How does a binder grip a surface that mixes greasy and charged chemistry? This site, on an AraC effector-binding domain-containing protein from the Terrabacteria group, sets aromatic rings and arginines beside acidic loops. Covering the rings displaces water, while any polar group buried along the way needs a new partner. The binder is a nanobody. All structures and binding effects here are computed, not measured.

Target: MQKPEILLLDDIQLVGREYRTTLDNDQYFQDIPRFYNDFGANEHYLHIPNRAKPDLAYGVACHFADDESFSFLIGEEVSSVDPEPVEGLVPFVVPGGKYAMFKVGPLDEAQDVRRYIYGTWLPHSHYERREGPDFEVTDVCHNYFSSGVHVIIYIPLQ

Starting nanobody: QVQLVESGGGLVQAGGSLRLSCAASGITSSIIVMGWYRQAPGKERELVAGIFTDDGETYYADSVKGRFTISRDNAKNTVYLQMNSLKPEDTAVYYCAALLGYYGPREYWGQGTQVTVSS

The two are predicted to dock like this:
Amino acid sequence: MQKPEILLLDDIQLVGREYRTTLDNDQYFQDIPRFYNDFGANEHYLHIPNRAKPDLAYGVACHFADDESFSFLIGEEVSSVDPEPVEGLVPFVVPGGKYAMFKVGPLDEAQDVRRYIYGTWLPHSHYERREGPDFEVTDVCHNYFSSGVHVIIYIPLQ
Amino acid sequence: QVQLVESGGGLVQAGGSLRLSCAASGITSSIIVMGWYRQAPGKERELVAGIFTDDGETYYADSVKGRFTISRDNAKNTVYLQMNSLKPEDTAVYYCAALLGYYGPREYWGQGTQVTVSS
């Protein structure tokens, strides 16, 4: 399994659609693929104003609650947030700071990479995970990432 | 309401053995991994061993390979650490940890149990 690149990122301003799911009974495994399908098939990305990097989709796990529910926000980076709200879309800031970056190639499954990150890599590293959102980035039209990379997973570090 | 409760720590002579237990309760979702960490005075917490709950794959810190064995009760969210051939360097507070969820996973920690190895 790969060594991650360790990066210091600036804040990333997103606008996207916030979906709700739960850890209970592992429901999120079924829900998250459905959220991506909804976002793409219903073209929710076309309603995002001021898209800075079109077709670079962010998936952000956030707003965890004590009842094991959490949000999965799917959106894109914007250059500015319009003062007029768009129905069904919300702004979200990915906090700047230190992140570990893991590339998911065409033969890898993102869930297997996450299993490695949390179960193997992080415990063997000298890093601790920082409180804040994990996120993944998908290059929908192959405009941004190197050949063979379809998803990048970012883990916040202390 | 997830709780981890360690037991089995104590004082033992070098070359001896101890078995630690960690019982997890209040679990409503899949655990990715359960494991043991330790922290000696004045040092950072370090990994000792882990076990994946999906297939039972295990891993160990180099300093304990061949001496420590992690195992899991198939029916329960309980893990064990069999510690053999103990050395004074193994003296530490041992913590059980569980990691739940594949997105922004929730970390749960026990209170710790003291292991002291005398020469």
């Amino acid at each position: 399994m790969q060594k991650p690149e360790i990066l210091l990122l600036d804040d990333i301003q997103l606008v996207g659609r916030e979906y709700r799911t739960t850890l209970d009974n592992d429901q999120y495994f079924q829900d998250i693929p459905r959220f991506y399908n909804d976002f793409g098939a219903n073209e929710h990305y076309l309603h995002i104003p001021n898209r800075a990097k079109p077709d670079l989709a962010y998936g952000v796990a956030c707003h965890f609650a004590d009842d094991e529910s959490f949000s999965f926000l799917i959106g894109e980076e914007v250059s500015s947030v319009d003062p007029e709200p768009v129905e069904g879309l919300v702004p979200f800031v990915v906090p700047g700071g230190k992140y570990a970056m893991f590339k998911v190639g065409p033969l890898d499954e993102a869930q297997d990479v996450r299993r490695y990150i949390y179960g193997t890599w992080l415990p063997h590293s000298h890093y601790e995970r920082r409180e804040g959102p994990d996120f993944e980035v998908t290059d929908v039209c192959h405009n941004y990432f190197s050949s063979g990379v379809h998803v990048i997973i970012y883990i916040p570090l202390q | 309401q997830v709780q981890l409760v360690e037991s089995g720590g104590g004082l033992v002579q070098a070359g001896g053995s101890l078995r630690l237990s960690c019982a997890a309760s209040g679990i409503t979702s899949s655990i990715i991994v359960m494991g043991w960490y330790r922290q000696a005075p004045g040092k950072e917490r370090e990994l000792v061993a882990g076990i994946f709950t999906d297939d039972g794959e295990t891993y160990y810190a180099d300093s304990v390979k061949g001496r420590f064995t992690i195992s899991r009760d198939n029916a329960k969210n309980t893990v064990y650490l069999q510690m053999n051939s103990l050395k004074p360097e193994d003296t530490a507070v041992y913590y059980c940890a569980a990691l739940l969820g594949y997105y922004g996973p929730r970390e749960y920690w026990g209170q710790g149990t003291q292991v002291t190895v005398s020469s």

Residues are numbered sequentially along each chain, not by an antibody scheme. Mutations are always in the binder.

## Round 1: V33A

Q: V33 in CDR1 rests against target G119. I only have budget for variants predicted to improve binding. Does V33A qualify?

A: It doesn't; predicted binding falls sharply, and no reliable pose emerges. Glycine leaves the target helix exposed, and alanine may be too short to cover it.

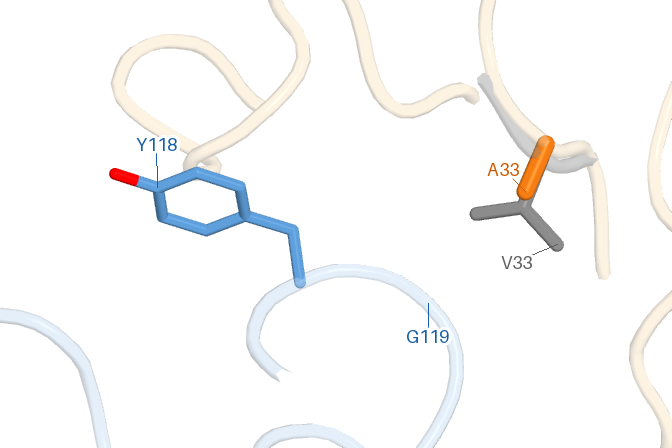
V33A overlaid on the earlier pose near target Y118 and G119, with the old side chain gray, the new one orange and target residues blue. These views use one predicted model apiece and draw its polar contacts as dashes; some don't hold up in repeat predictions, and the text doesn't count them.

## Round 2: G104S

Q: G104 in CDR3 makes a backbone hydrogen bond to target D134. Which way does predicted binding move with G104S?

A: Upward, so G104S joins the working design. Serine keeps that bond, touches target F64, and hydrogen-bonds to target R129 and the D134 backbone. Its hydroxyl plausibly suits these polar neighbors.

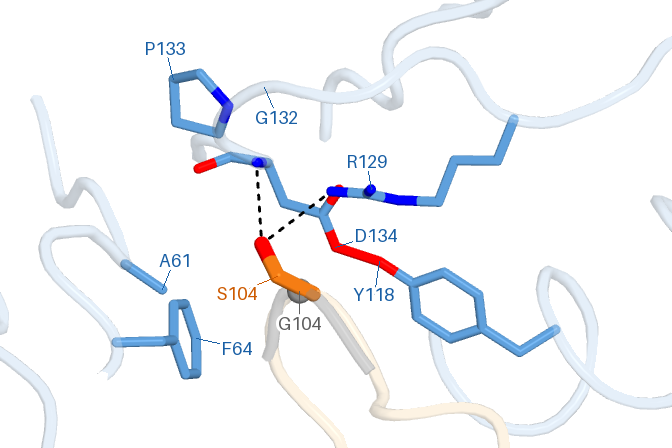
G104S with target F64, R129 and D134.

## Round 3: S29N/F52Y/L99K

Q: S29 in CDR1 touches target L23, F52 in CDR2 meets target R115 and G119, and L99 in CDR3 meets target Y118. In your opinion, does S29N/F52Y/L99K push predicted affinity up or down?

A: Down. All three keep their partners and Y52 adds hydrogen bonds, but binder Y102 and S104 each lose one. No single mutation can be blamed.

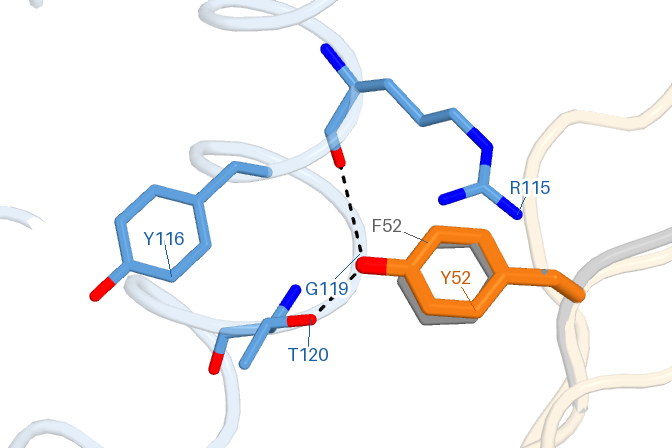
F52Y with target R115, G119 and T120.

## Round 4: D54L/Y59F/P105V

Q: In CDR2, D54 forms a salt bridge with target R115, while Y59 hydrogen-bonds to the target G119 backbone and touches H124. P105 in CDR3 starts out against target Y118. Does D54L/Y59F/P105V qualify as a predicted improvement?

A: It doesn't; modelled binding drops steeply, with no dependable pose. Losing a charge and a hydroxyl could both hurt, but the effects are inseparable.

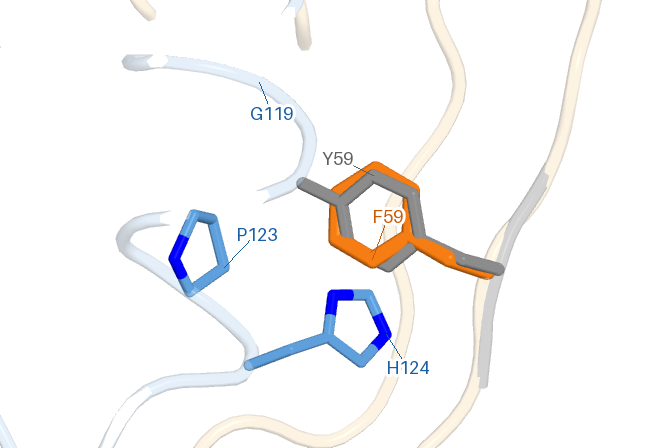
Y59F overlaid on the earlier pose near target G119, P123 and H124.

## Round 5: L99K

Q: L99 lies against target Y118. Where does predicted binding go with L99K alone?

A: Downward. Lysine still reaches target Y118, but binder I32 loses that ring, and S104 loses hydrogen bonds to target R129 and D134. The cost may lie in disturbed neighbors.

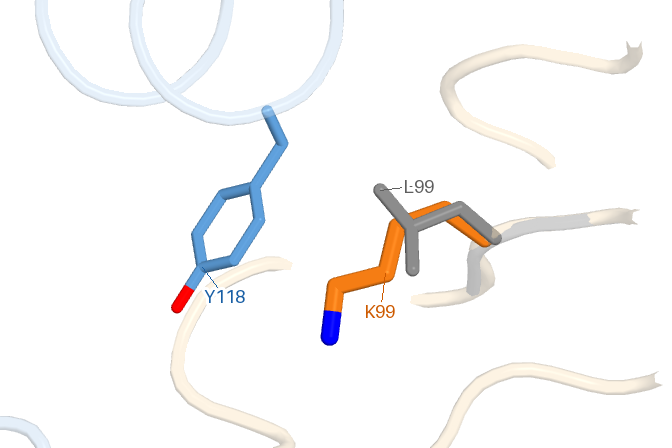
L99K beside target Y118.

## Round 6: Y103S

Q: Y103 in CDR3 nestles among target Y28, I32, A61, F72 and R114. Would you expect Y103S to push affinity up or down?

A: Far down, in the prediction, and the binder cannot be placed confidently. Serine probably leaves this largely hydrophobic pocket empty.

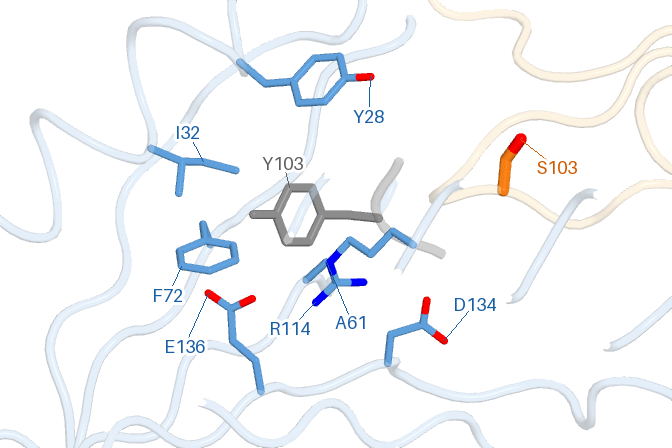
Y103S overlaid on the earlier pose among target Y28, I32, F72 and R114.

## Round 7: Y102G/Y103V/P105A

Q: Y102 in CDR3 contacts target Y28, F29, Q111, R114 and R115. Y103 fills its pocket, and P105 starts out by target Y118. Does Y102G/Y103V/P105A earn a place in my budget?

A: It doesn't; predicted binding is far weaker, without a trustworthy pose. Removing two rings likely strips away much of the buried surface.

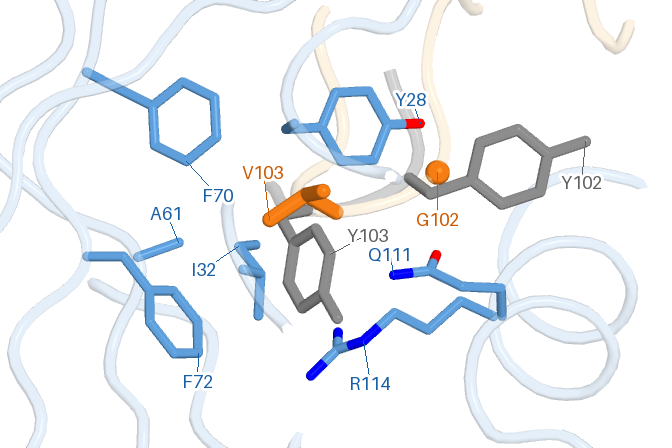
Y102G and Y103V with target Y28, I32, F72 and R114.

## Round 8: F52Y/L99K/S104G

Q: F52 meets target R115 and G119, L99 meets target Y118, and S104 engages target F64, R129 and D134. Which direction does predicted binding take with F52Y/L99K/S104G?

A: Upward, and all three enter the working design. Y52 hydrogen-bonds to target T120 and the backbones of R115 and T120. K99 only grazes the target, and G104 keeps just its backbone bond to target D134. Since L99K alone and serine's removal would each be expected to hurt, either Y52 compensates or the mutations depend on one another.

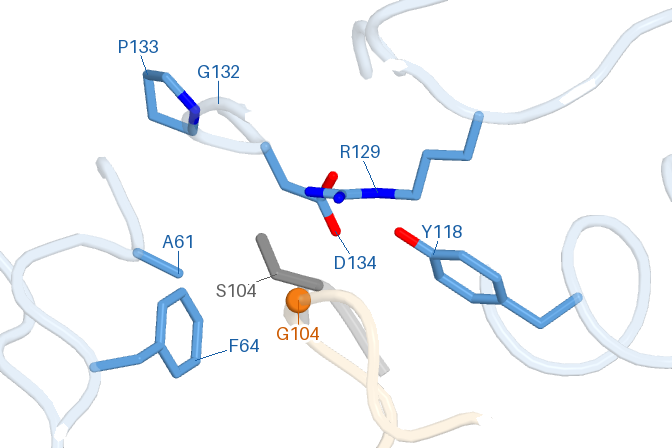
S104G with target F64, R129 and D134.

## Round 9: P105Y

Q: P105 now leans on target R129. What is your view: does P105Y raise or lower predicted affinity?

A: It raises it, and P105Y is carried forward. Tyrosine spans target Y118 and R129, and a broad ring plausibly suits both an aromatic neighbor and arginine's flat, charged end. Binder Y103 gains a hydrogen bond to target E136, although G104 loses its bond and R106 its salt bridge.

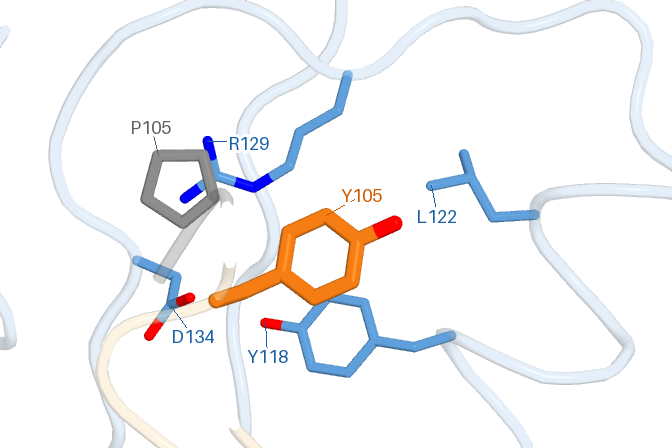
P105Y near target Y118 and R129, with the old binder overlaid on the new pose.

## Round 10: K99Y

Q: K99 just brushes target Y118 and P123. Does K99Y qualify as a predicted gain?

A: It doesn't; modelled binding goes down. Tyrosine makes the same faint contacts, while binder R106 loses some contact with target E68. The contacts offer little explanation.

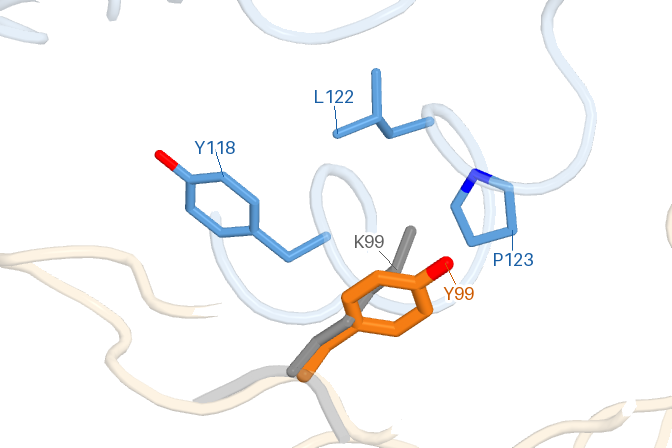
K99Y near target Y118, L122 and P123.

## Round 11: Y52A/Y59T/Y105K

Q: Y52 and Y59 hydrogen-bond to the target helix around G119, and Y105 covers target Y118 and R129. Which way does predicted binding move with Y52A/Y59T/Y105K?

A: Steeply downward, leaving no credible pose. Three rings vanish together, and lysine might also repel target R129.

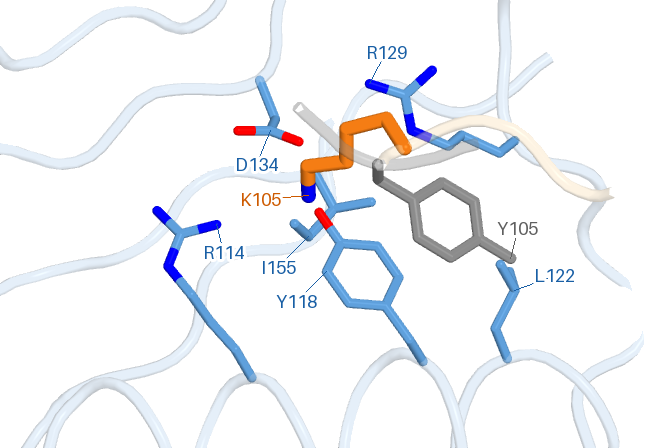
Y105K overlaid on the earlier pose near target Y118, R129 and D134.

## Round 12: Y52F

Q: Y52 lies over target R115 and G119 and hydrogen-bonds to R115 and T120. Do you think Y52F sends predicted affinity up or down?

A: Down. The ring keeps its contacts but the hydrogen bonds disappear, and new interactions from binder E57, K99 and R106 do not compensate. This isolates the hydroxyl, which probably helps anchor CDR2.

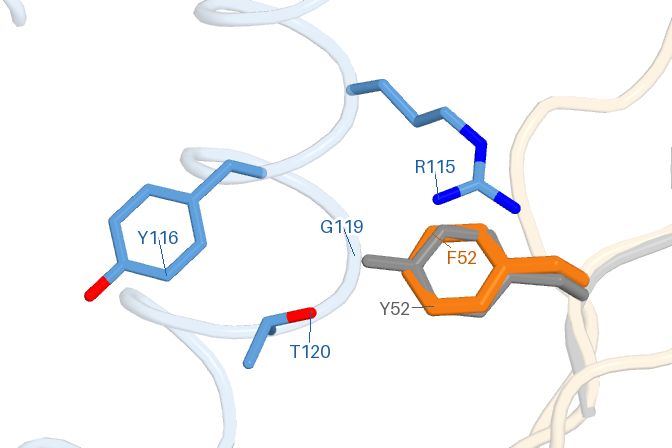
Y52F with target R115, G119 and T120.

## Round 13: T28I/Y52F/Y105G

Q: T28 in CDR1 hydrogen-bonds to target D24 and the N25 backbone. Y52 bonds to target R115 and T120, and Y105 spans target Y118 and R129. Is T28I/Y52F/Y105G worth my budget?

A: It isn't; predicted binding declines. I28 finds no lasting partner, F52 lacks the hydroxyl's bonds, and G105 only skims target R129. Binder S29 and S30 also lose contacts, suggesting that CDR1 shifts.

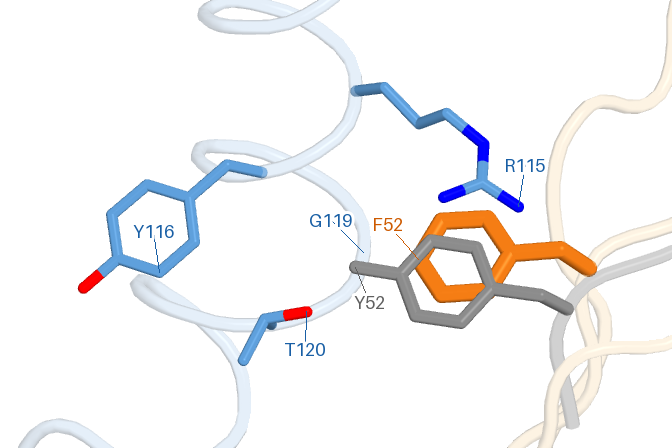
Y52F beside target R115 and T120.

## Round 14: T28I/Y52F/Y105P

Q: T28 holds target D24 and N25, Y52 holds target R115 and T120, and Y105 meets target Y118 and R129. Where does predicted binding head with T28I/Y52F/Y105P?

A: Far downward. I28 and F52 lose the same bonds as before, and P105 touches target F64 and R129 but misses Y118. Glycine costs less in this background, so proline's rigidity may add a penalty.

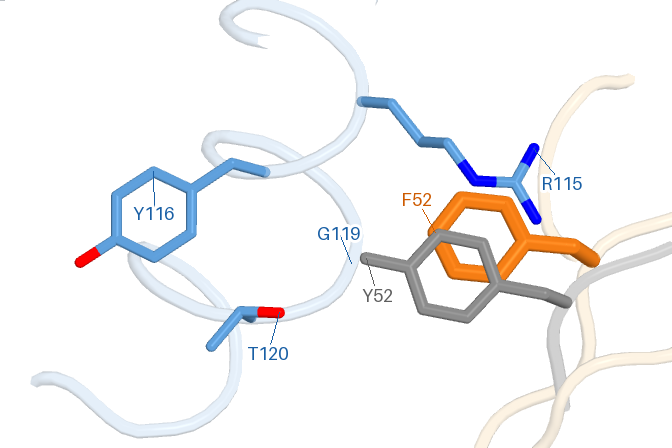
Y52F near target R115, G119 and T120.

## Round 15: S29N/Y52F/Y105P

Q: S29 touches target L23, while Y52 and Y105 keep the partners just described. I'd welcome your opinion: does S29N/Y52F/Y105P push predicted affinity up or down?

A: Down, by a lot. N29 hydrogen-bonds to target N25, but binder T28 loses its bonds and S30 loses one. F52 again lacks hydrogen bonds and P105 misses target Y118, so this shared pair may explain much of both declines.

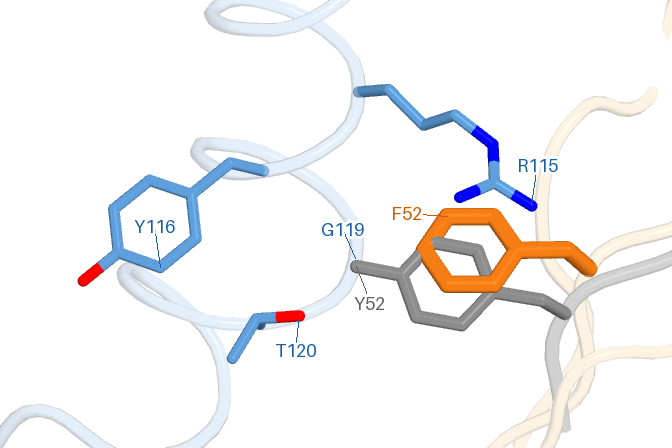
Y52F alongside target Y116, G119 and T120.

## Round 16: Y103L

Q: Y103 contacts target Y28, I32, F70, F72 and R114 and hydrogen-bonds to E136. Does Y103L qualify as a predicted improvement?

A: It doesn't; modelled binding falls heavily. Leucine stays in the pocket but misses target F70 and E136, and binder I32, Y52 and Y102 lose contacts. Given serine's result too, the pocket seems to need tyrosine's reach, beyond simple greasiness.

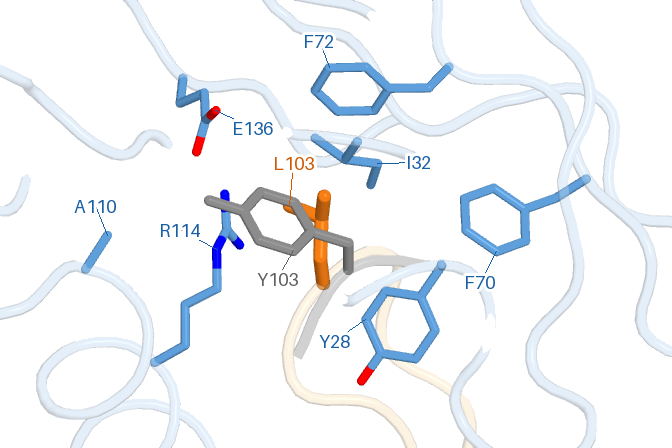
Y103L among target Y28, F70, F72 and E136.

## Round 17: T28R

Q: T28 hydrogen-bonds to target D24 and the N25 backbone. Which direction does predicted binding move with T28R?

A: Nowhere; it stays about flat, so T28 remains. Arginine keeps the backbone bond and forms a salt bridge with target D24. The cost of shedding water and ordering a long side chain may offset that attraction.

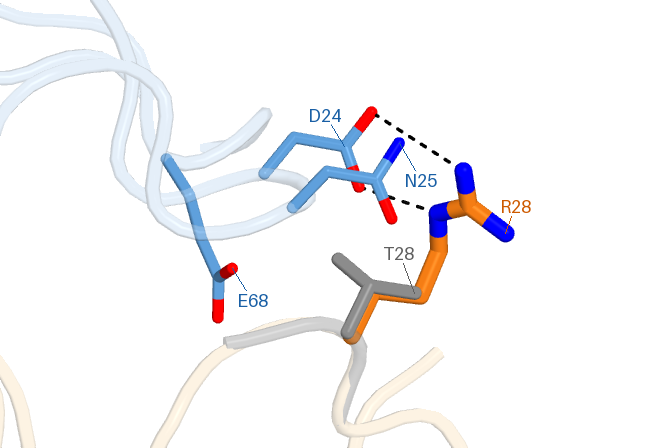
T28R with target D24 and N25.

## Round 18: Y105V

Q: Y105 bridges target Y118 and R129. Would you say Y105V pushes predicted affinity up or down?

A: Sharply down. Valine touches target Y118 but not R129, and binder R106 loses its hydrogen bond to target A65 while regaining a salt bridge. Reaching both partners seems important, and valine's branching may also fit the loop poorly.

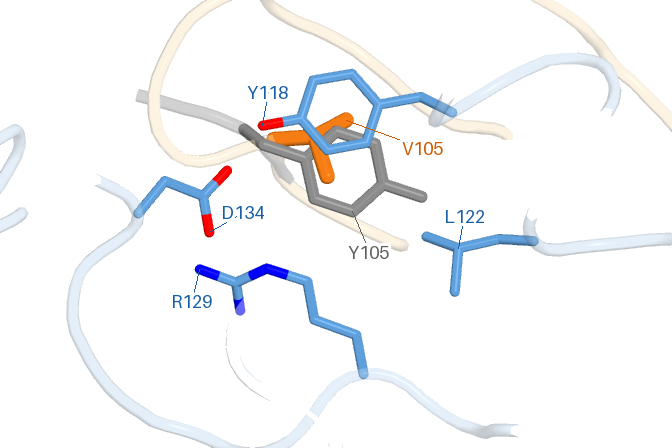
Y105V near target Y118 and R129.

## What the target wants

The best design is the working design from round 9, which carries F52Y/L99K/P105Y and has glycine restored at 104. It is predicted to bind far better than the start, with a confidently modelled interface.

Final nanobody: QVQLVESGGGLVQAGGSLRLSCAASGITSSIIVMGWYRQAPGKERELVAGIYTDDGETYYADSVKGRFTISRDNAKNTVYLQMNSLKPEDTAVYYCAAKLGYYGYREYWGQGTQVTVSS

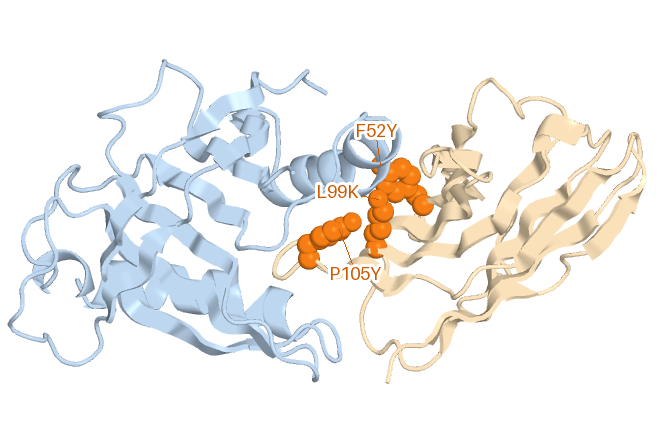
The final complex, with the target pale blue, the binder pale orange and side chains that differ from the start as orange spheres.

The predictions favor tyrosines that combine broad contact with polar partners. Binder Y103 fills the pocket by target F70 and F72 and bonds to E136, Y105 spans target Y118 and R129, and Y52 offers its hydroxyl to target R115 and T120. V33 covers target G119. Binder Y59 and Y102 also make extensive contacts, though neither is tested alone.

Around this core, the models place binder D54 and D55 against target R115, polar CDR1 residues against target D24 to D26, and binder R106 and Y108 against target E68. Position 28 accepts threonine or arginine, while choices at 99 and 104 appear to depend on context. The predictions argue against shrinking 33, 103 or 105, removing the hydroxyl at 52, or placing tyrosine at 99.